The surface that the binder covered on the target, a DUF3010 domain-containing protein from Gammaproteobacteria, comprised two stretches of strand, the loops leading into them, the amino terminus and part of a helix near the carboxyl end.

Target sequence: MDKICGVELKGSEAIIVLLKKNGAVYEYVDIEPRKIKLGDDESSDHVKSFFETFQNFARQHNIDVIVIKKRAHKGKMAGGAISFKMESLIQLNGIAEVSFVTGQGIAAAEKRDPFKLPANINKYQEESFKSASLYIRKLNA

Starting nanobody (VHH): QLQLVESGGGLVQAGGSMRLSCAASRNVSSDILGWHRQAPGKQRELVAKIGRYFINYADSVKGRFTISRDNTKNTVYLQMNSLKVEDTAVYYCAALDVPRPRHYWGQGTQVTVSS

Predicted starting complex, target first:
């Protein structure tokens, strides 16, 4: 497994981290875009633009697996309606396989062994990085 | 658990063709499947991989090798054409369980290409 993309869906944006295998480890690749915005979710053109931009990103980088941080459907920590639209559009991408991790899984993993954040990662990308990193920990377990 | 069993290896002359098969012990339609190879004294390398939505090849085999699968038989194939001596290796079938990430490997099958 060579290319893994971590995704956090926040507000109307998909926040993206790309990890590439280099020997035995996965390294953060500092590239654009780092966010893909849905825009107006009542505009078919904006919805299509989000889908195509994500699809083109996955194709351009030969992404094997997209790892989405799953949001709850109910409760105080539930994702907003727009985030689930983005989730569905990413699941339909047709380029990469899609898998999920939970915020609870990330928190538990961090308690056992803190994630080492790359020096050049943006703060807003940290959850996306941890999502991909948790998937990699499970893969190597 | 997943068991992978390769077959179809053997001896072939340069320029020839050979088809490898790998039978899986469970449904693998949502797995990422692949073929890797290891020549003597070299590291194991990816040859080809196939997901639901993608097929990728190593540059050294593009245009000569074709990966495919038959999900009704839980089987992945590697059609190898225009074989070269440098294709000589043990070929391993691999599977990745995507939602519960774990790699599974077959025991390998020898492919020997003679000049």
């Amino acid at each position: 497994m060579d290319k893994i993309c971590g995704v956090e869906l926040k507000g109307s944006e998909a926040i993206i981290v790309l990890l590439k295998k280099n020997g035995a480890v996965y390294e953060y690749v500092d590239i654009e875009p780092r966010k893909i915005k849905l825009g107006d979710d009542e505009s078919s053109d904006h919805v299509k633009s989000f889908f195509e931009t994500f699809q083109n990103f996955a194709r351009q980088h030969n992404i094997d697996v997209i790892v989405i941080k799953k949001r709850a459907h109910k409760g105080k920590m539930a994702g907003g309606a727009i985030s689930f639209k983005m989730e569905s559009l990413i699941q339909l991408n047709g380029i990469a396989e899609v898998s999920f991790v939970t915020g609870q899984g990330i928190a538990a993993a961090e308690k056992r062994d803190p994630f080492k954040l790359p020096a050049n990662i943006n703060k807003y990308q940290e959850e996306s990085f941890k999502s991909a990193s948790l998937y990699i920990r499970k893969l190597n377990a | 658990q997943l068991q992978l069993v390769e077959s179809g290896g053997g001896l072939v002359q340069a320029g020839g063709s050979m088809r490898l098969s790998c039978a899986a012990s469970r449904n693998v339609s949502s797995d990422i499947l692949g073929w890797h190879r290891q020549a003597p004294g070299k590291q194991r390398e990816l040859v080809a991989k196939i997901g639901r939505y993608f097929i990728n090849y190593a540059d050294s085999v593009k245009g000569r090798f074709t990966i495919s699968r038959d999900n009704t038989k839980n089987t992945v194939y590697l059609q190898m054409n225009s074989l070269k001596v440098e294709d000589t290796a043990v070929y391993y079938c691999a599977a990745l369980d995507v939602p519960r990430p774990r790699h599974y490997w077959g025991q390998g099958t020898q492919v020997t290409v003679s000049s």

Residues were numbered sequentially along each chain, not by an antibody scheme. All structures and outcomes were computed, and none was confirmed by experiment.

Initially, the binder's CDR2 lay against target Asp64 and the segment from Gly94 to Glu97, while CDR1 met target Met1 and Glu97. CDR3 extended to Tyr135, Lys138 and Leu139 on the target helix. Each trial mutated the best binder so far, termed the reference, and was compared with it.

## Trial 1: Tyr53Arg and Pro101Leu

Tyr53Arg in CDR2, combined with Pro101Leu in CDR3, ranked worse than the starting design. Tyr53 had rested on target Gly94, Ile95 and Ala96, and Pro101 on the target helix. The variant could not be placed reliably. A flexible cation may suit that uncharged loop poorly, but the two mutations' effects were inseparable.

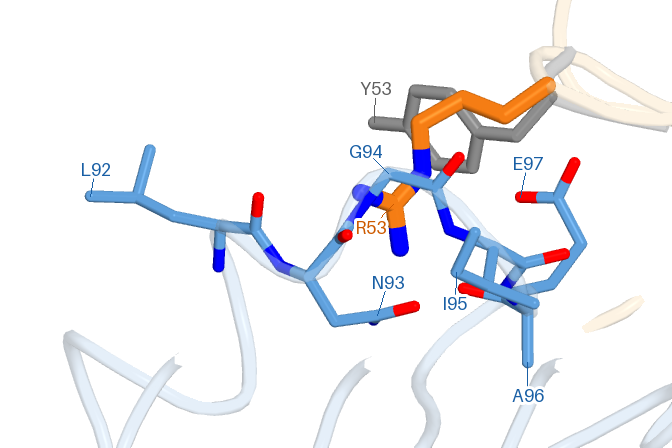
Tyr53Arg on the earlier pose near target Gly94 to Glu97, with the old side chain gray, the new one orange and target residues blue. These views use one predicted model apiece and draw its polar contacts as dashes; the text goes by what most predictions agree on, which may be fewer bonds.

## Trial 2: Lys49Tyr and Asn56Gly

Predicted affinity was higher with the CDR2 mutations Lys49Tyr and Asn56Gly, and this variant became the reference. Lys49 had formed a salt bridge with target Asp64, whereas tyrosine lay against target Met1 and hydrogen-bonded to its backbone. Glycine gave up only Asn56's marginal contact with target Asn62 and Asp64.

The binder shifted, bringing Phe54 onto target Met1 and Glu97 and the Pro99 backbone into a hydrogen bond with that of target Phe100. Some contacts disappeared, including Val98's backbone bond to target Tyr135. Broader aromatic packing may have outweighed these losses, although neither mutation was tested alone.

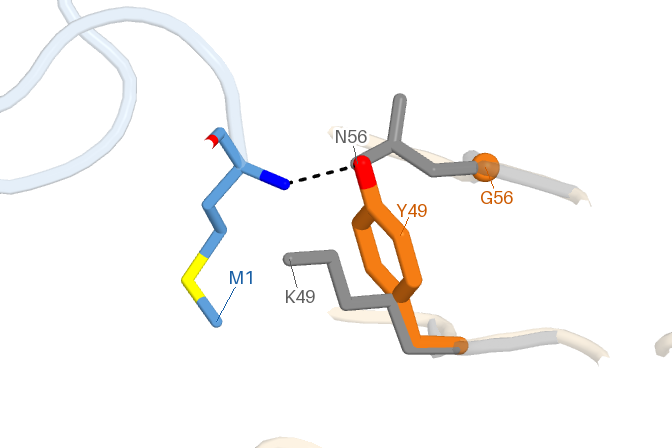
Lys49Tyr and Asn56Gly with target Met1, the old binder superposed on the new pose.

## Trial 3: Ser30Asp and Tyr49Lys

Ser30Asp in CDR1 and the reversion Tyr49Lys were together expected to reduce affinity. Position 30 made no lasting contact in either form. Lysine recovered the salt bridge to target Asp64 at the expense of tyrosine's interactions with target Met1. The binder moved again, and Arg52 lost its salt bridge to target Glu97, so one ion pair was effectively traded for another.

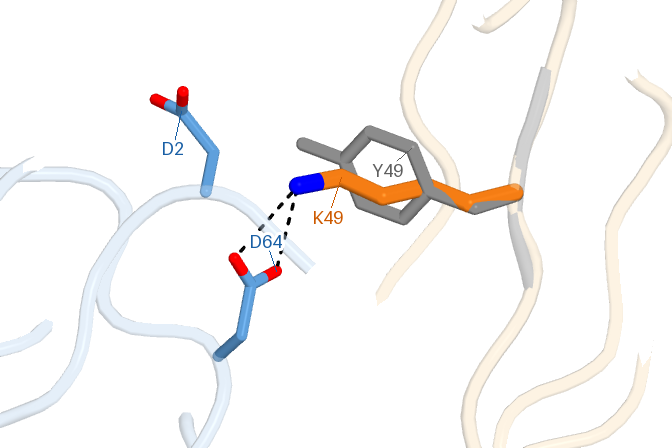
Tyr49Lys near target Asp2 and Asp64, the old binder superposed on the new pose.

## Trial 4: Ile55Thr

On its own, Ile55Thr in CDR2 ranked worse. Neither isoleucine nor the more polar threonine engaged the target consistently, leaving the result unexplained by contacts.

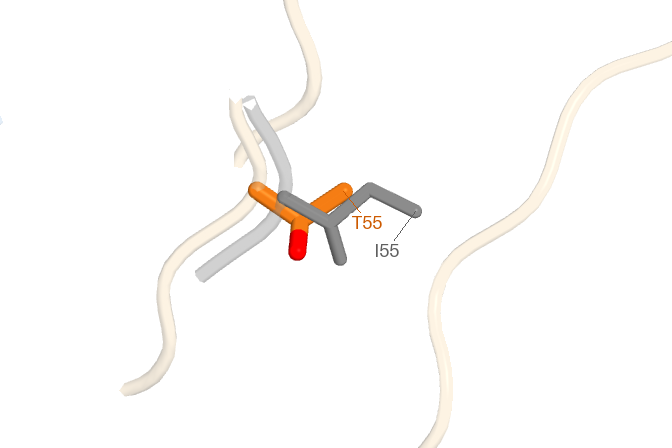
Ile55Thr, with no target residue near enough to be drawn.

## Trial 5: Gly51Ala and Phe54Pro

The CDR2 pair Gly51Ala and Phe54Pro was predicted to destabilize the complex greatly. Gly51 had only grazed target Glu97, but Phe54 had covered target Met1, Asp64, Val65 and Glu97. No dependable binding mode emerged. Proline removes the aromatic surface, and both substitutions restrict the backbone, so lost packing and a distorted loop were each plausible.

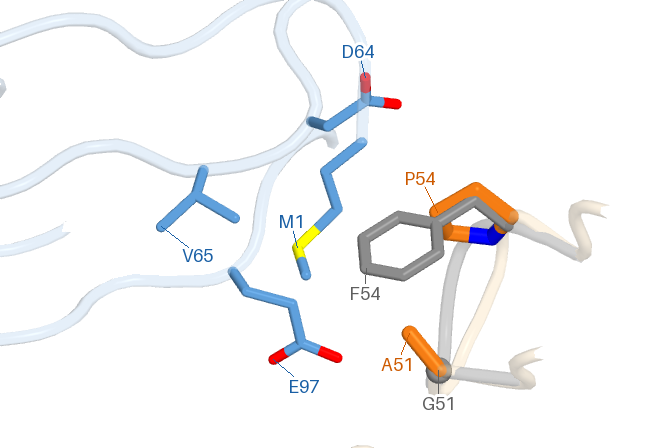
Phe54Pro and Gly51Ala on the earlier pose, with target Met1, Asp64, Val65 and Glu97.

## Trial 6: Phe54Gly

Phe54Gly alone gave a much lower predicted affinity. Without the ring that had spanned target Met1, Asp64, Val65 and Glu97, the binder's position became uncertain. This isolated the importance of Phe54, probably as a broad packing surface, although glycine may also have loosened CDR2.

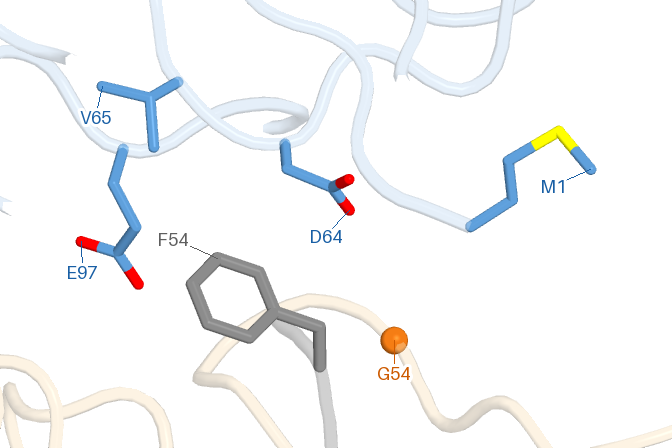
Phe54Gly beside target Met1, Asp64, Val65 and Glu97.

## Trial 7: Tyr53Ile

At the neighbouring position, Tyr53Ile ranked far worse. Tyrosine had lain along target Gly94 to Glu97, and the variant found no convincing orientation. Hydrophobicity alone seemed insufficient: a flat ring can presumably lie against this segment in a way that a branched aliphatic side chain cannot.

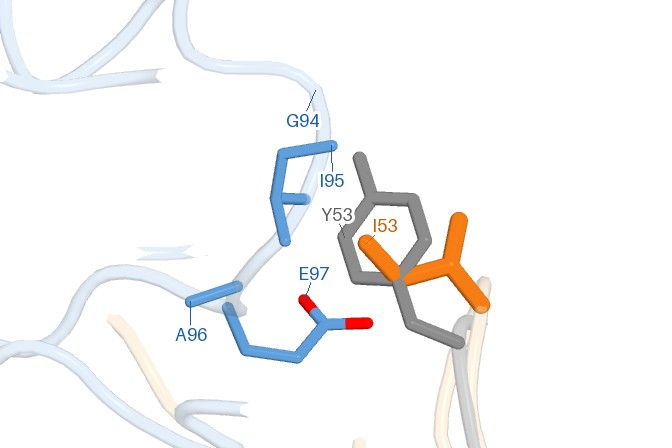
Tyr53Ile beside target Gly94, Ile95, Ala96 and Glu97.

## Trial 8: Arg52Gly and Leu96Val

Combining Arg52Gly in CDR2 with Leu96Val in CDR3 was expected to reduce affinity sharply. Arg52 had held target Glu97 through packing, a salt bridge and a backbone hydrogen bond, while Leu96 only brushed target Tyr135 and Leu139. The new complex was too uncertain to interpret. Losing arginine seemed the likelier cause, but that change was not isolated.

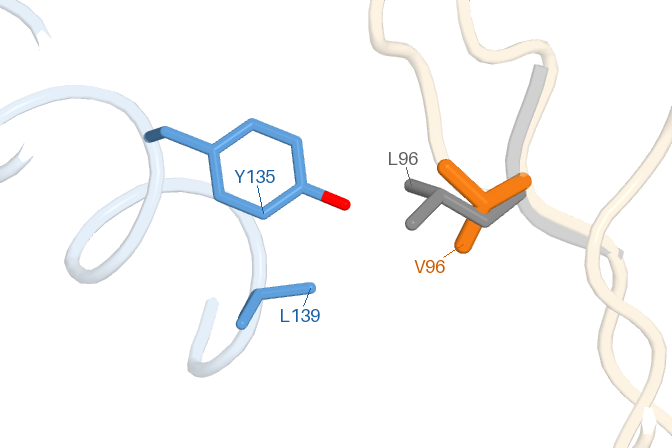
Leu96Val on the earlier pose, near target Tyr135 and Leu139.

## Trial 9: Gly56Arg

Gly56Arg in CDR2 was predicted to stabilize the complex and was carried forward. Where glycine had offered no persistent contact, arginine lay against target Asn62, hydrogen-bonded to its backbone and formed a salt bridge with target Asp64. Its length and positive charge appeared well matched to this acidic loop.

As the pose adjusted, Tyr49 exchanged its hydrogen bond to target Met1 for one to target Asp64, and Ile32 moved from target Met1 to Glu97. The new reference thus paired a charge with target Asp64 while keeping the ring at binder position 49.

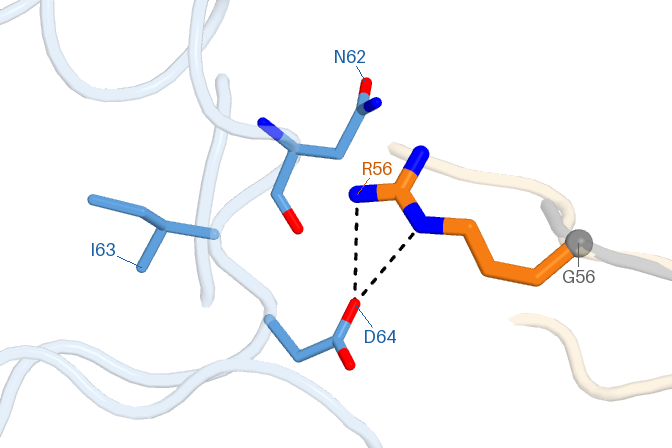
Gly56Arg with target Asn62, Ile63 and Asp64, the old binder superposed on the new pose.

## Trial 10: Ser30Asp

Tested singly, Ser30Asp lowered predicted affinity. Both side chains made only glancing contact with target Glu97, so repulsion between carboxylates was a possible cause. New contacts from Ile32 to target Met1 and from His103 to the backbone of target Leu139 did not compensate. The outcome of trial 3 therefore could not be assigned to Tyr49Lys alone.

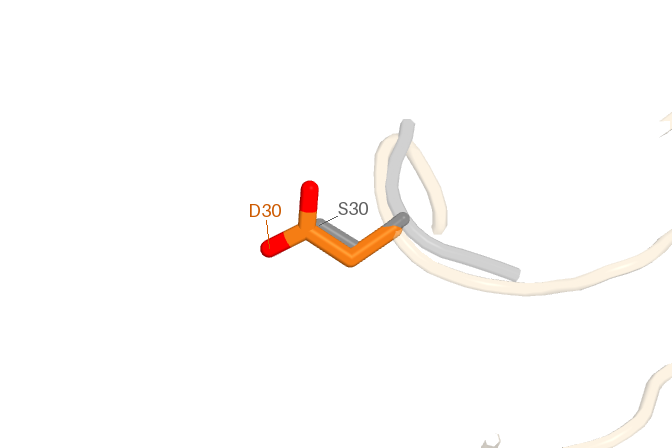
Ser30Asp, with no target residue within drawing range.

## Trial 11: Arg52Ser and Pro101Leu

The variant carrying Arg52Ser and Pro101Leu ranked far worse. Arg52 had gripped target Glu97, and Pro101 had sat against target Tyr135, Lys138 and Leu139. With both replaced, no reliable arrangement was found. Serine lacks arginine's reach and charge, and leucine lacks proline's rigidity, so either could have contributed.

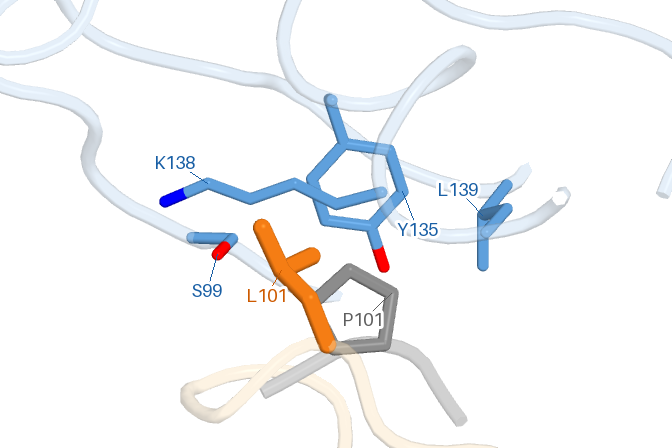
Pro101Leu with target Ser99, Tyr135, Lys138 and Leu139.

## Trial 12: Gly51Lys and Arg56Thr

Predicted affinity fell steeply with Gly51Lys and Arg56Thr. Unlike glycine, Lys51 hydrogen-bonded to target Asn62 and the Ile63 backbone, and it took over the salt bridge to target Asp64. Thr56 made only a hydrogen bond to target Asn62. Meanwhile, Tyr53 lost its packing against target Ile95 and Ala96, as did Phe54 against target Asp64. Relocating the positive charge may have satisfied polar groups at the cost of the aromatic fit.

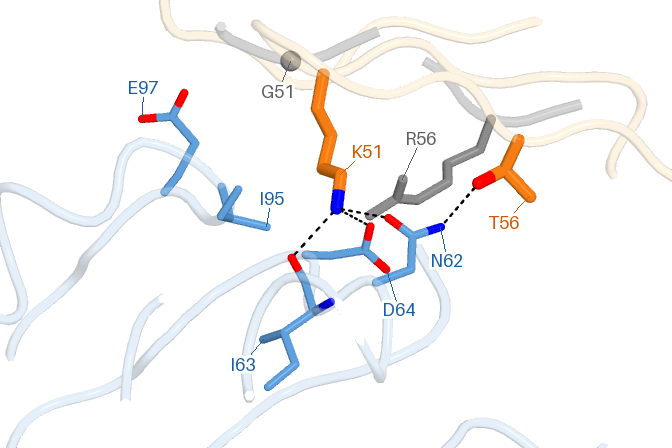
Gly51Lys and Arg56Thr with target Asn62, Ile63, Asp64, Ile95 and Glu97.

## Trial 13: Phe54Val and Pro101Val

Together, Phe54Val and Pro101Val were predicted to destabilize the complex severely. Val101 kept proline's partners on the target helix. Val54, however, merely skimmed target Ile63, Asp64 and Ile95, whereas phenylalanine had pressed against target Asp64 and Glu97. Tyr49 also left target Met1. The pattern agreed with a need for a large ring at position 54, without excluding a cost at 101.

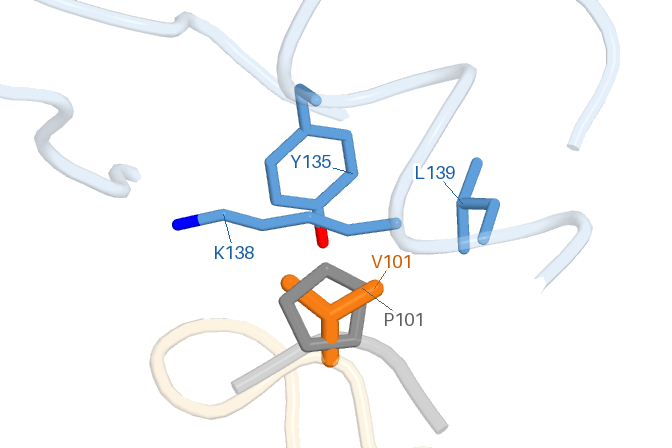
Pro101Val beside target Tyr135, Lys138 and Leu139.

## Trial 14: Tyr53Phe and Asp97Leu

Tyr53Phe, paired with Asp97Leu in CDR3, ranked far worse. Phe53 preserved the contacts with target Gly94 to Ala96 and added Glu97, while binder position 97 had no regular partner before or after. Tyr49 lost its hold on target Asp64, and Phe54 on target Glu97, although gains included a salt bridge from Arg56 to target Asp2. These mixed changes did not readily explain so large a decline.

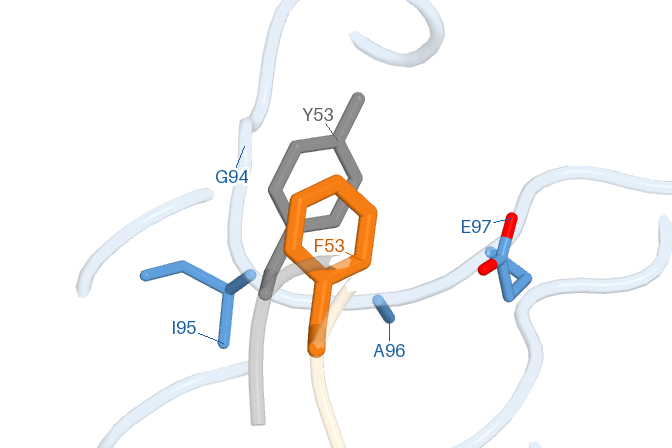
Tyr53Phe alongside target Gly94, Ile95, Ala96 and Glu97.

## Trial 15: Tyr53His and Pro101Asp

A large reduction in affinity was expected from Tyr53His with Pro101Asp. The original residues had rested on the target's Gly94 to Ala96 loop and its helix, respectively, and the variant had no well-defined placement. Histidine offers a smaller, more polar ring, while aspartate would bring charge near target Tyr135 and Leu139. Either might have weakened the packing.

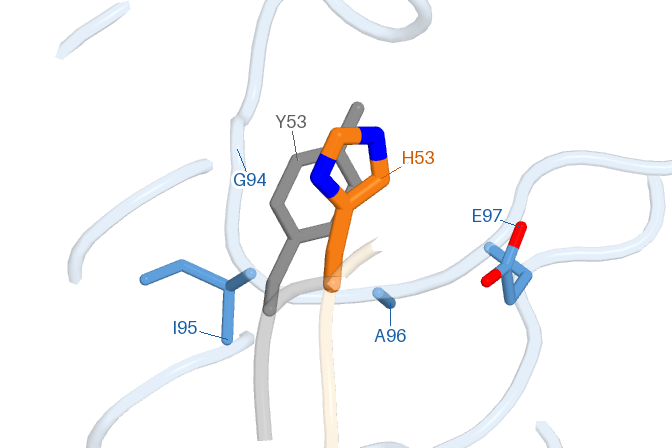
Tyr53His near target Gly94, Ile95, Ala96 and Glu97.

## Trial 16: Ile32Val and Leu96Asn

With Ile32Val in CDR1 and Leu96Asn in CDR3, predicted affinity was much lower. The binder shifted, and Val32 touched target Met1 where isoleucine had touched Glu97. Asn96 retained leucine's neighbours, target Met1 and Leu139, but an amide is probably a poor match for these nonpolar side chains. The shortening at position 32 may also have mattered.

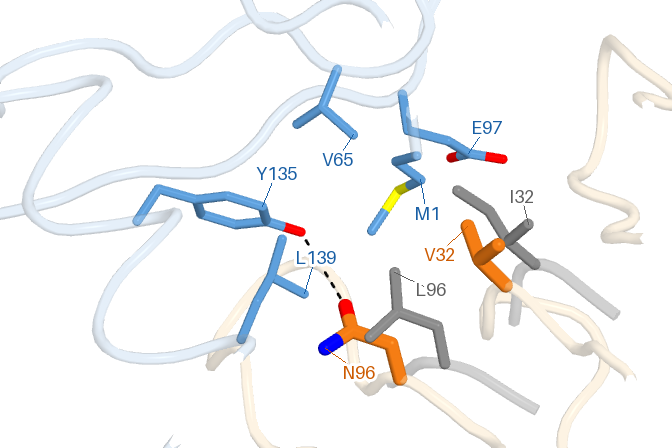
Leu96Asn and Ile32Val with target Met1, Val65, Glu97, Tyr135 and Leu139.

## Trial 17: Ile55Thr and Asp97Asn

Ile55Thr with Asp97Asn ranked better, and both mutations were retained. Position 55 still had no stable target contact, and Asn97 gained only a faint one with target Tyr135, so contacts explained little. Because Ile55Thr alone had ranked worse, Asp97Asn was the likelier contributor, though that comparison involved an earlier reference. Removing a negative charge while staying polar may have suited a partly acidic target surface.

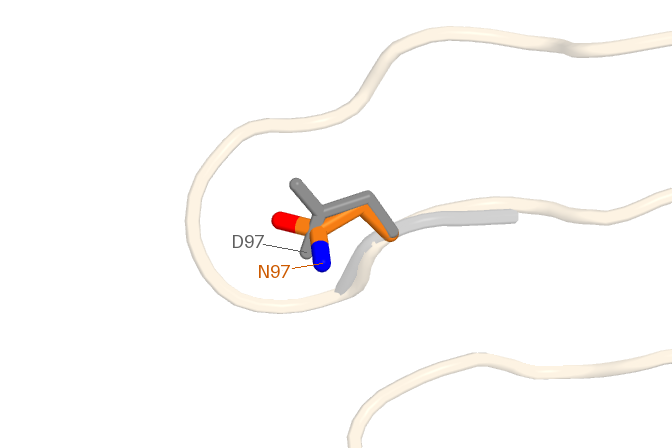
Asp97Asn, with no target residue close enough to appear.

## The final design and the target's preferences

The design from trial 17 was the best overall and ranked far better than the start, with a confidently predicted interface. Its net mutations were Lys49Tyr, Ile55Thr, Asn56Arg and Asp97Asn.

Final sequence: QLQLVESGGGLVQAGGSMRLSCAASRNVSSDILGWHRQAPGKQRELVAYIGRYFTRYADSVKGRFTISRDNTKNTVYLQMNSLKVEDTAVYYCAALNVPRPRHYWGQGTQVTVSS

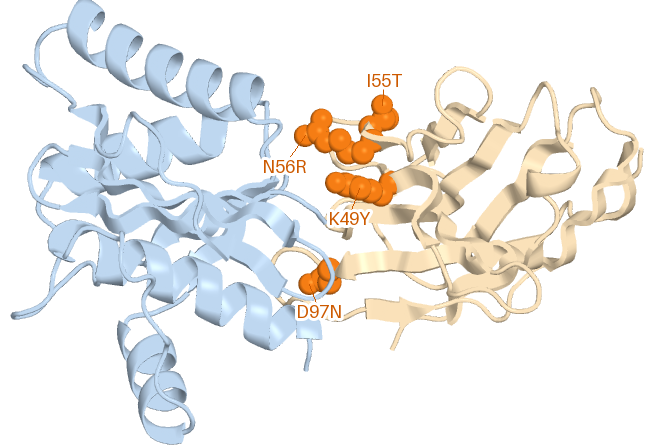
The whole final complex, with the target pale blue, the binder pale orange and side chains that differ from the start as orange spheres.

The predictions favored an interface centred on aromatic and basic residues in CDR2. The clearest evidence, from single mutations, supported Tyr53 along target Gly94 to Ala96, Phe54 across target Asp64 and Glu97, and a long cation, Arg56, reaching target Asn62 and Asp64. Paired mutations gave less direct support to Tyr49 against target Met1 and Asp64, and to Arg52, which in the final model kept only its backbone hydrogen bond to target Glu97.

Around this centre, the favored designs kept nonpolar side chains: Ile32 on target Met1 and Glu97, Leu96 on target Met1 and Leu139, and Pro101 against the helix. Binder Val98, whose backbone bonded to target Ser99 and Tyr135, was never varied, and asparagine was only tentatively preferred at binder position 97. The predictions argued against removing the rings at 53 and 54 or placing an acid at 30 and, less certainly, against shortening Arg52, making Leu96 polar, replacing Pro101 or moving the positive charge from 56 to 51.